Substitutions in a minibinder against a Bhargavaea YolD-like protein

Target, a YolD-like family protein from Bhargavaea (possibly one domain of it): MLPEHLRELRKWQAEDDLVKQPDLSEWDLRQIQQEIDRAIRSRELTEVQTWRDGILHRHTGVIVSADISSQRIRLDEEWIEVAEIVHINVLE

Starting binder, 88 residues: HESNREQLLEFLRSFSPPAARRLERLLEAFESEDANEEDVEAFSEELLRIIAQIPGISRRQILFFFLMYAFLIRDLEEEIERRERRRR

The predicted pose of the binder on its target:
Amino acid sequence: MLPEHLRELRKWQAEDDLVKQPDLSEWDLRQIQQEIDRAIRSRELTEVQTWRDGILHRHTGVIVSADISSQRIRLDEEWIEVAEIVHINVLE
Amino acid sequence: HESNREQLLEFLRSFSPPAARRLERLLEAFESEDANEEDVEAFSEELLRIIAQIPGISRRQILFFFLMYAFLIRDLEEEIERRERRRR
């Protein structure tokens, strides 16, 4: 798993280099971290937005688990690809 | 076999071996019931600074890391609660 895990992480980085992203400040990272902590540790209702094939999808539910090998999270009964996630926002 | 903990540690080792060692110590402190919320918050701030300094890190890698870290901490908190109910 170690070599395969490193290759997977590097593959993600290479794919993201094809799509320019703005620099994230420590403040931006703190906001992202706080939202994820609330969504997962407090099990709060959450909106997850995904981008696939030019279409933005919005999913609502509680993030209940993750599968690292498939790189997905489970939002209620729906599996969501982490690579497709563009925004996570706790509702309320 | 491998777990969410090992995958997260290996991710950190590829970028910051000292941070990976500190995460290991935090996890050991949870298992020994020596960790408190200040220790978790201090490490969370350190991880933030490390992530912010990684050249070329993508938003997806950041989301993946924070998701896995949050699940790890949640699982540890639940195990500690389970142990407390058993001991009374």

The site combines a target helix, running through L29, Q33, I36 and I40, with strand residues such as V64, A66 and V86. This largely hydrophobic surface is bordered by charged residues, including E26, R30, R41 and R43. The binder meets it mainly with helix 4, supported by helices 1 and 3. All structures and outcomes here are model predictions, and none has been checked by experiment.

Each mutant is made from the running best, initially the starting binder, and compared with it. Substitutions always refer to the binder.

1. What happens when helix 3 takes R49I and A52D? Result: Predicted binding is about unchanged. R49 gives up its salt bridge to target E26, A52 loses a glancing contact with target L29, and neither replacement engages the target steadily. The bridge appears dispensable. The starting binder stays the running best.

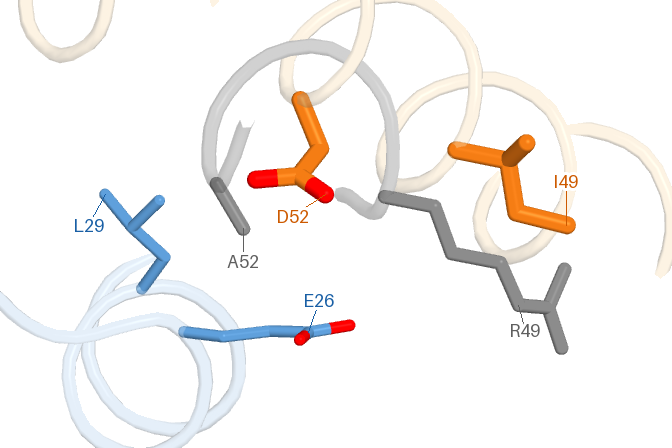
R49I and A52D near target E26 and L29, with old side chains gray, new ones orange and target residues blue. Dashes in these pictures mark polar contacts in a single prediction; some don't hold up in repeat predictions, and the text doesn't count them.

2. How does E45Q, also in helix 3, fare? Result: It is predicted to be harmless, but is not kept. Glutamine still rests against target R30, though it lacks the charge for a salt bridge. Binder E41 now pairs with R30 instead, which may compensate.

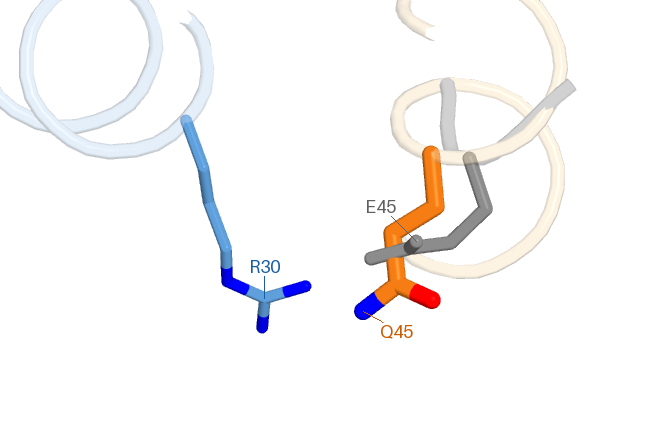
E45Q beside target R30.

3. What does the charge reversal R74E do in helix 4? Result: It is predicted to impair binding and is dropped. E74 forms a salt bridge with target R43, replacing a like-charge pairing. However, R74 hydrogen bonds to the backbone of target I40 and V64 and lies along I40, R41 and R43. Those contacts, lost with the shorter glutamate, seem to outweigh the charge match.

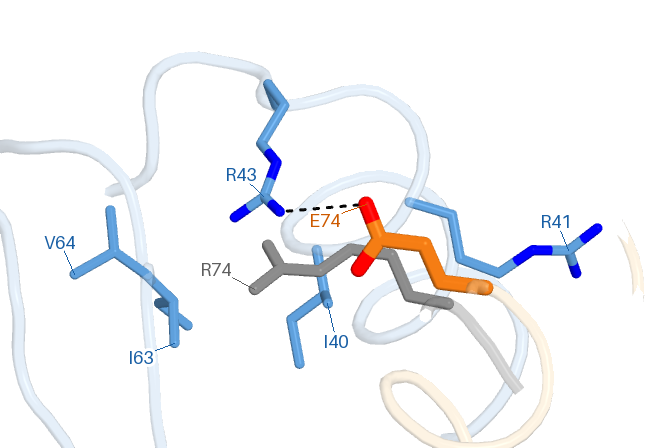
R74E among target I40, R41, R43 and V64.

4. How does L48M in helix 3 compare? Result: The model predicts impaired binding, so leucine stays. L48 nestles among target E26, L29 and R30, whereas methionine holds only R30. Both are hydrophobic, so leucine's branched shape probably fits this spot better.

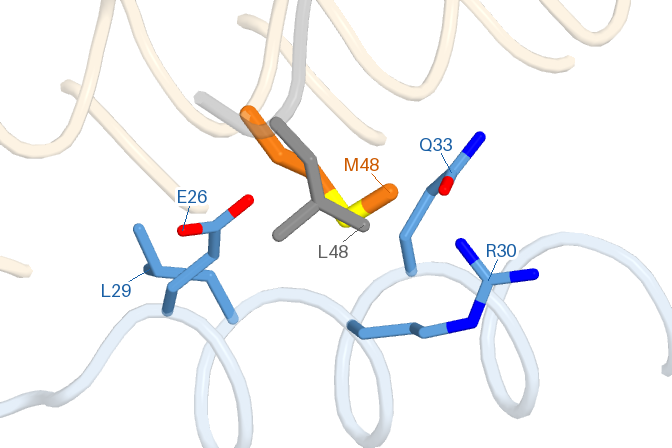
L48M with target E26, L29, R30 and Q33.

5. What follows from F66W in helix 4? Result: This substitution is predicted to be harmful and is discarded. F66 covers target I32, Q33 and I36, but tryptophan retains only Q33. The larger ring apparently cannot settle against the hydrophobic isoleucines.

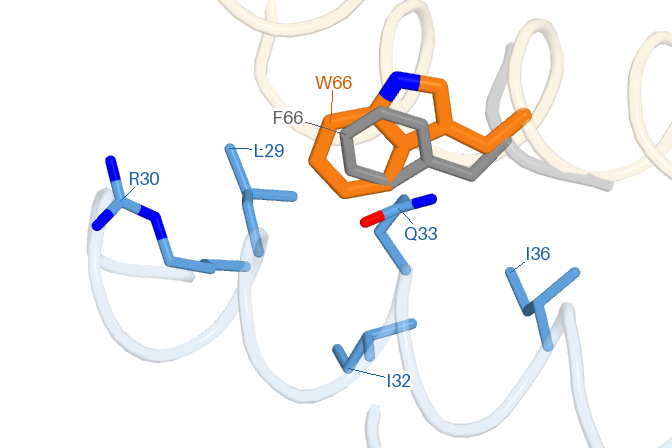
F66W against target I32, Q33 and I36.

6. What is the effect of I62H with F64E, both in helix 4? Result: The pair is predicted to impair binding severely and is rejected. I62 rests on target L29, while histidine only grazes Q33. Position 64 leaves target W12 and V82 for I68, and the binder shifts. Putting polar groups on a hydrophobic face is a plausible cause, but this mutant cannot apportion the blame.

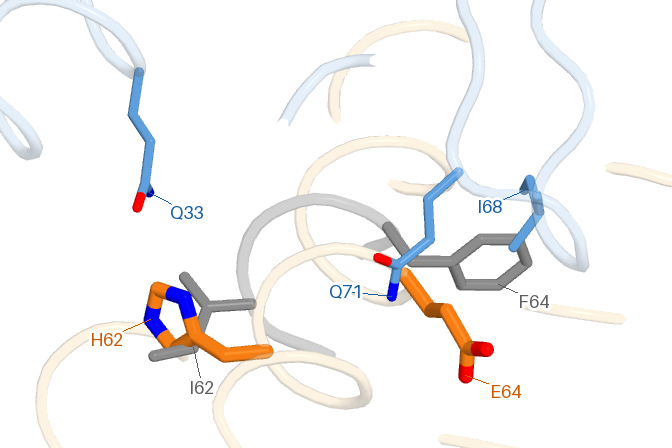
I62H and F64E near target Q33, I68 and Q71, with the old binder laid onto the new pose.

7. What do R60F and L67I do together in helix 4? Result: They are predicted to improve binding, and this mutant becomes the running best. Position 60 trades a salt bridge to target D16 and a hydrogen bond to the A83 backbone for ring contacts with Q71, V82 and A83. Position 67 keeps target I36 and I40 while exchanging V82 and I88 for I73. Better hydrophobic coverage may explain the gain, though neither substitution is isolated.

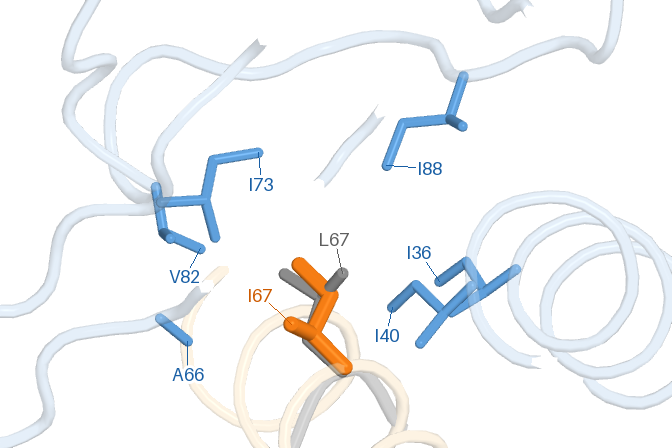
L67I among target I36, I40, I73, V82 and I88.

8. How do R59E and E77I fare at opposite ends of helix 4? Result: Together they are predicted to be harmful and are not kept. In the running best, R59 only brushes target Q21, I85 and V86, and glutamate has no lasting contact. I77 cannot maintain E77's salt bridge to target R41. Either change could be responsible.

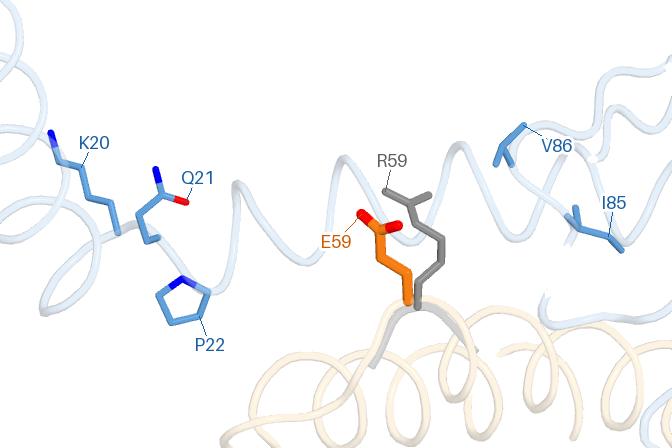
R59E near target Q21, I85 and V86.

9. What about N4S in helix 1 with E78D in helix 4? Result: The pair is predicted to leave binding about the same and is set aside. Serine loses N4's faint contact with target I68. Aspartate, shorter than glutamate, scarcely reaches target R43, so the salt bridge goes. These peripheral contacts seem to contribute little.

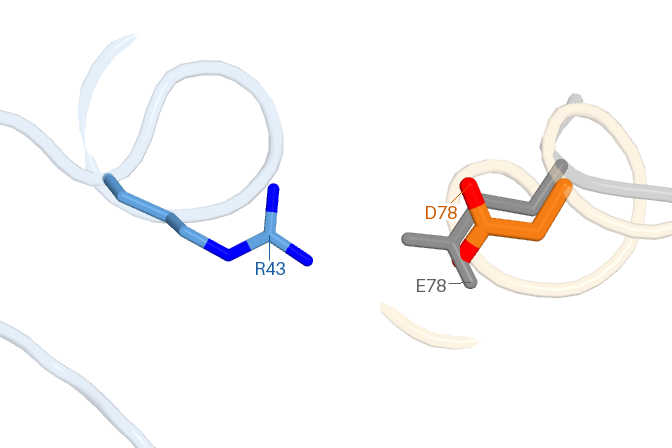
E78D beside target R43, with the old binder laid onto the new pose.

10. What happens when F64E is paired with L8A in helix 1? Result: The combination is predicted to be harmless, and the running best stands. A8 loses a marginal contact with target I68. F64 touches target I68, Q71 and V82, while E64 keeps V82 and hydrogen bonds to Q71. Glutamate's tolerance here casts suspicion on I62H in mutant 6, although the surrounding sequence differs.

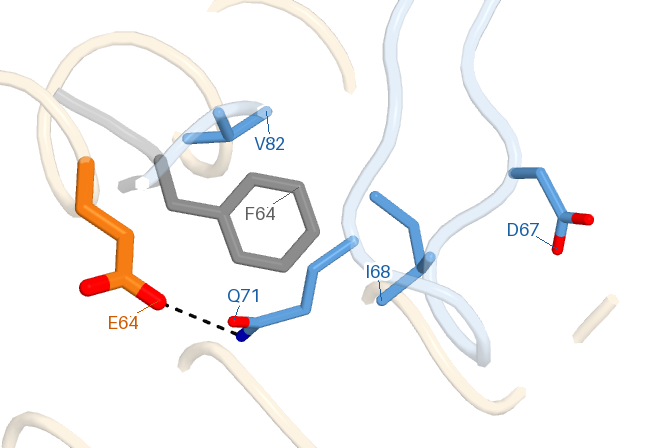
F64E with target I68, Q71 and V82.

11. What do I62W and A70L bring to helix 4? Result: They are predicted to impair binding and are dropped. W62 hydrogen bonds to target Q33 in place of the isoleucine's contact with L29. A70 touches only target I40, whereas leucine also reaches I36 and D37. The pose shifts and binder L48 leaves target L29 and R30, suggesting that one or both larger side chains fit poorly.

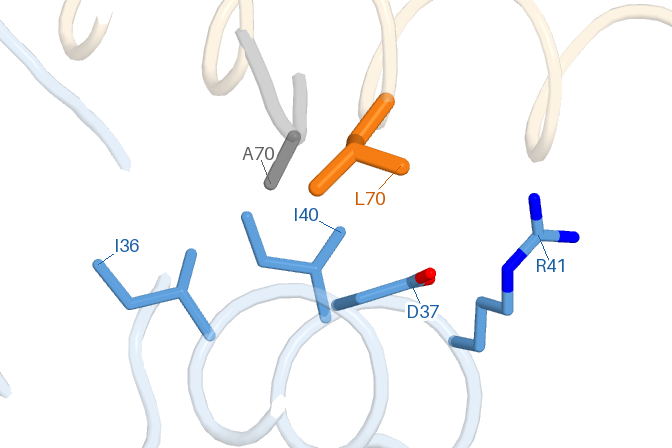
A70L against target I36, D37, I40 and R41.

12. How does A70I do alone? Result: Predicted binding is greatly impaired, so alanine stays. Isoleucine extends beyond target I40 to I36, D37 and R41, but binder F66 loses target I32 and binder I73 loses target R41. Extra bulk probably wedges the helices apart, so added contact need not mean a better fit.

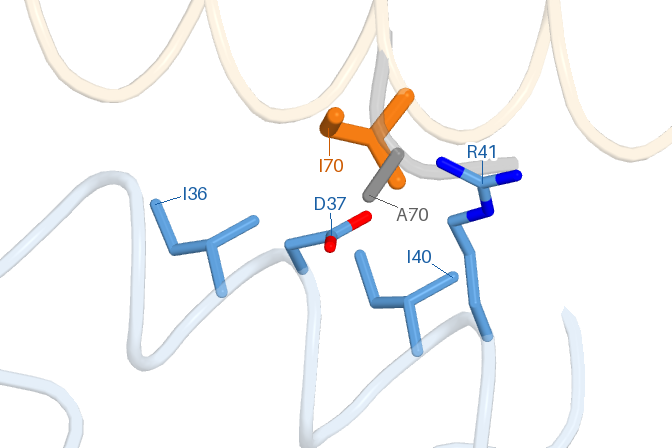
A70I against target I36, D37, I40 and R41.

13. What comes of H1S at the N-terminus with R59F in helix 4? Result: The pair is predicted to be helpful and gives a new running best. Neither residue at position 1 contacts the target steadily. F59 replaces arginine's glancing contacts with hydrophobic packing against target W12 and V86, and binder I67 now reaches target V82. The ring is the likelier contributor, although it is not tried alone.

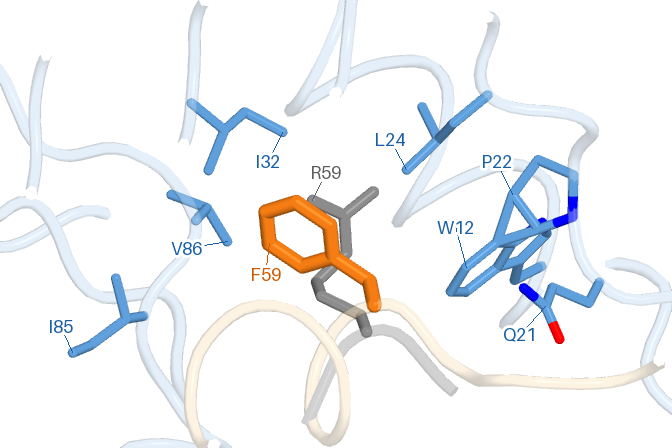
R59F near target W12, Q21, I85 and V86.

14. What is the outcome of A70V? Result: It is predicted to be very harmful and is rejected. Like isoleucine, valine spreads from target I40 onto I36, D37 and R41, while binder F59, I67 and I73 lose hold of target V86, V82 and R41, respectively. Every enlargement tried here belongs to a losing mutant, suggesting little room beyond a methyl group. Valine and isoleucine also suit helices less well than alanine does.

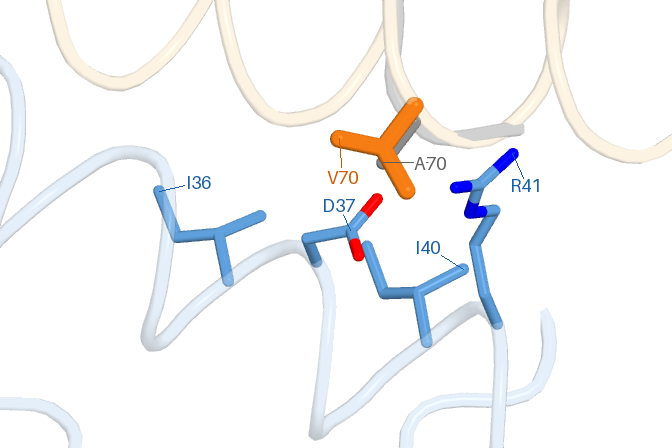
A70V against target I36, D37, I40 and R41.

15. What does Y69A do in helix 4? Result: It is predicted to improve binding and joins the running best. Neither side chain has a steady target contact. Elsewhere, binder I51 gains target L29 and binder I67 loses target V82. The contacts do not explain the improvement, though alanine's preference for helices might contribute.

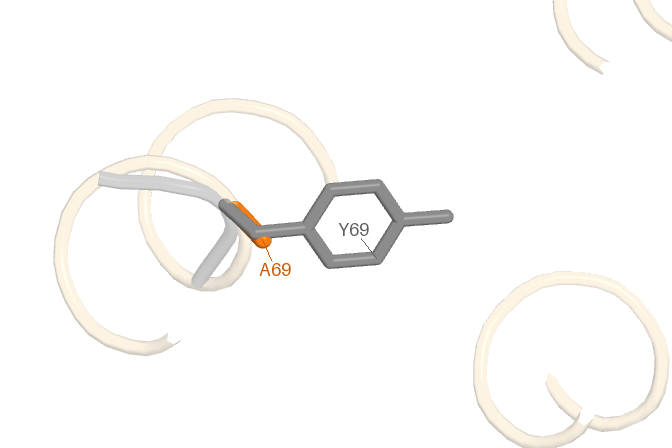
Y69A, with no target residue close enough to be drawn.

16. How does F64M compare? Result: The substitution is predicted to be neutral and is not adopted. Methionine touches target I68, Q71 and V82, just as phenylalanine does. Together with mutant 10, this suggests that position 64 needs no aromatic ring.

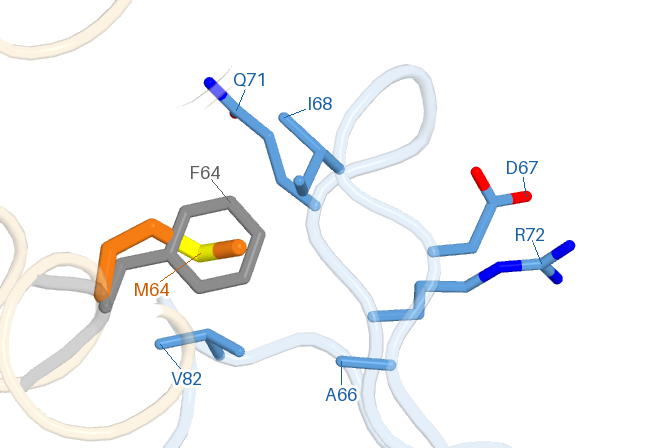
F64M with target I68, Q71 and V82.

17. What is the effect of F60I? Result: Predicted binding hardly changes, and phenylalanine stays. Isoleucine keeps target A83 but lets go of Q71 and V82. A smaller hydrophobic side chain appears to suffice here.

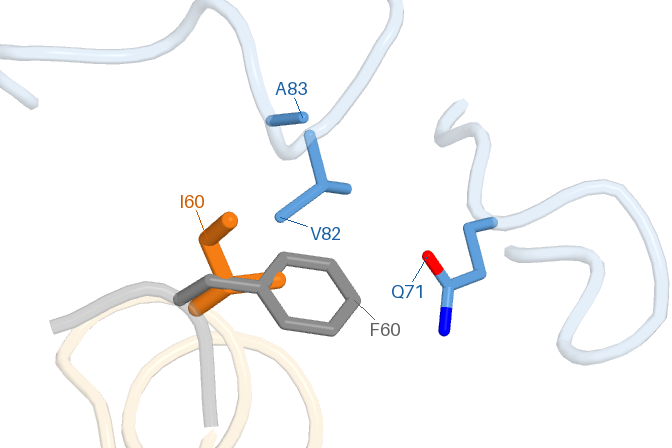
F60I near target Q71, V82 and A83.

18. What happens with F60N and F71N, both in helix 4? Result: The pair is predicted to impair binding and is discarded. N60 loses target Q71 but keeps V82 and A83, adding a hydrogen bond to the A83 backbone. F71 spans target I40, I63, V64, S65 and A66, whereas asparagine only skims I40, S65 and A66. Uncovering that patch is the likelier cost, though the substitutions are not separated.

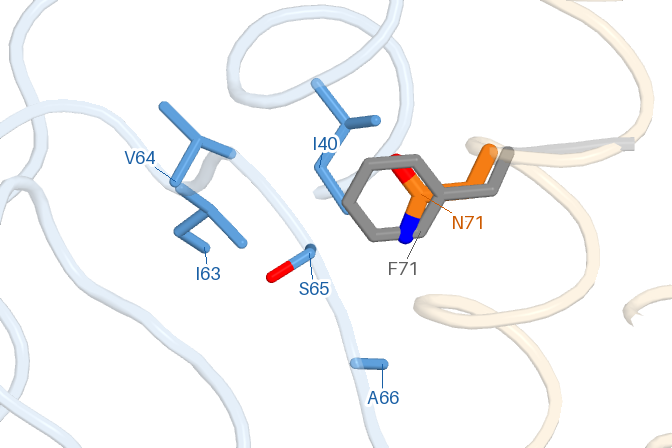
F71N near target I40, I63, V64, S65 and A66.

The overall best is mutant 15, which carries H1S, R59F, R60F, L67I and Y69A. It is predicted to bind far better than the starting binder, with a confidently modelled interface.

Final binder: SESNREQLLEFLRSFSPPAARRLERLLEAFESEDANEEDVEAFSEELLRIIAQIPGISFFQILFFFIMAAFLIRDLEEEIERRERRRR

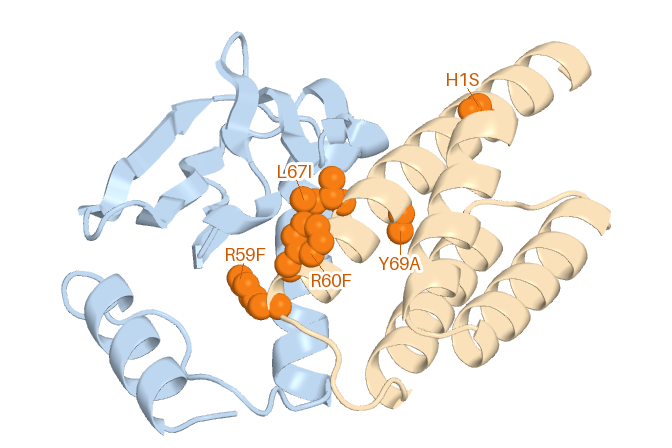
The final complex, with the target pale blue, the binder pale orange and side chains that differ from the start shown as orange spheres.

For this target, the predictions favor a closely fitted hydrophobic face on binder helix 4, supported by helix 3. Single substitutions argue for leucine at 48 against target L29 and R30, phenylalanine at 66 over I32 and I36, alanine at 70 against I40, and arginine at 74 reaching the I40 backbone. They also favor alanine over tyrosine at 69. Paired substitutions point less firmly to phenylalanine at 59 by target V86, a hydrophobic residue at 60 by A83, isoleucine at 62 on L29, isoleucine at 67 by I36 and I40, and phenylalanine at 71 over the strand around V64.

Binder position 64 is permissive, and the salt bridges from 45, 49 and 78 each appear expendable, while the one from 77 remains unresolved. The predictions weigh most clearly against added bulk at 70, and also against tryptophan at 66, methionine at 48, and trading the contacts of R74 for a simple charge match.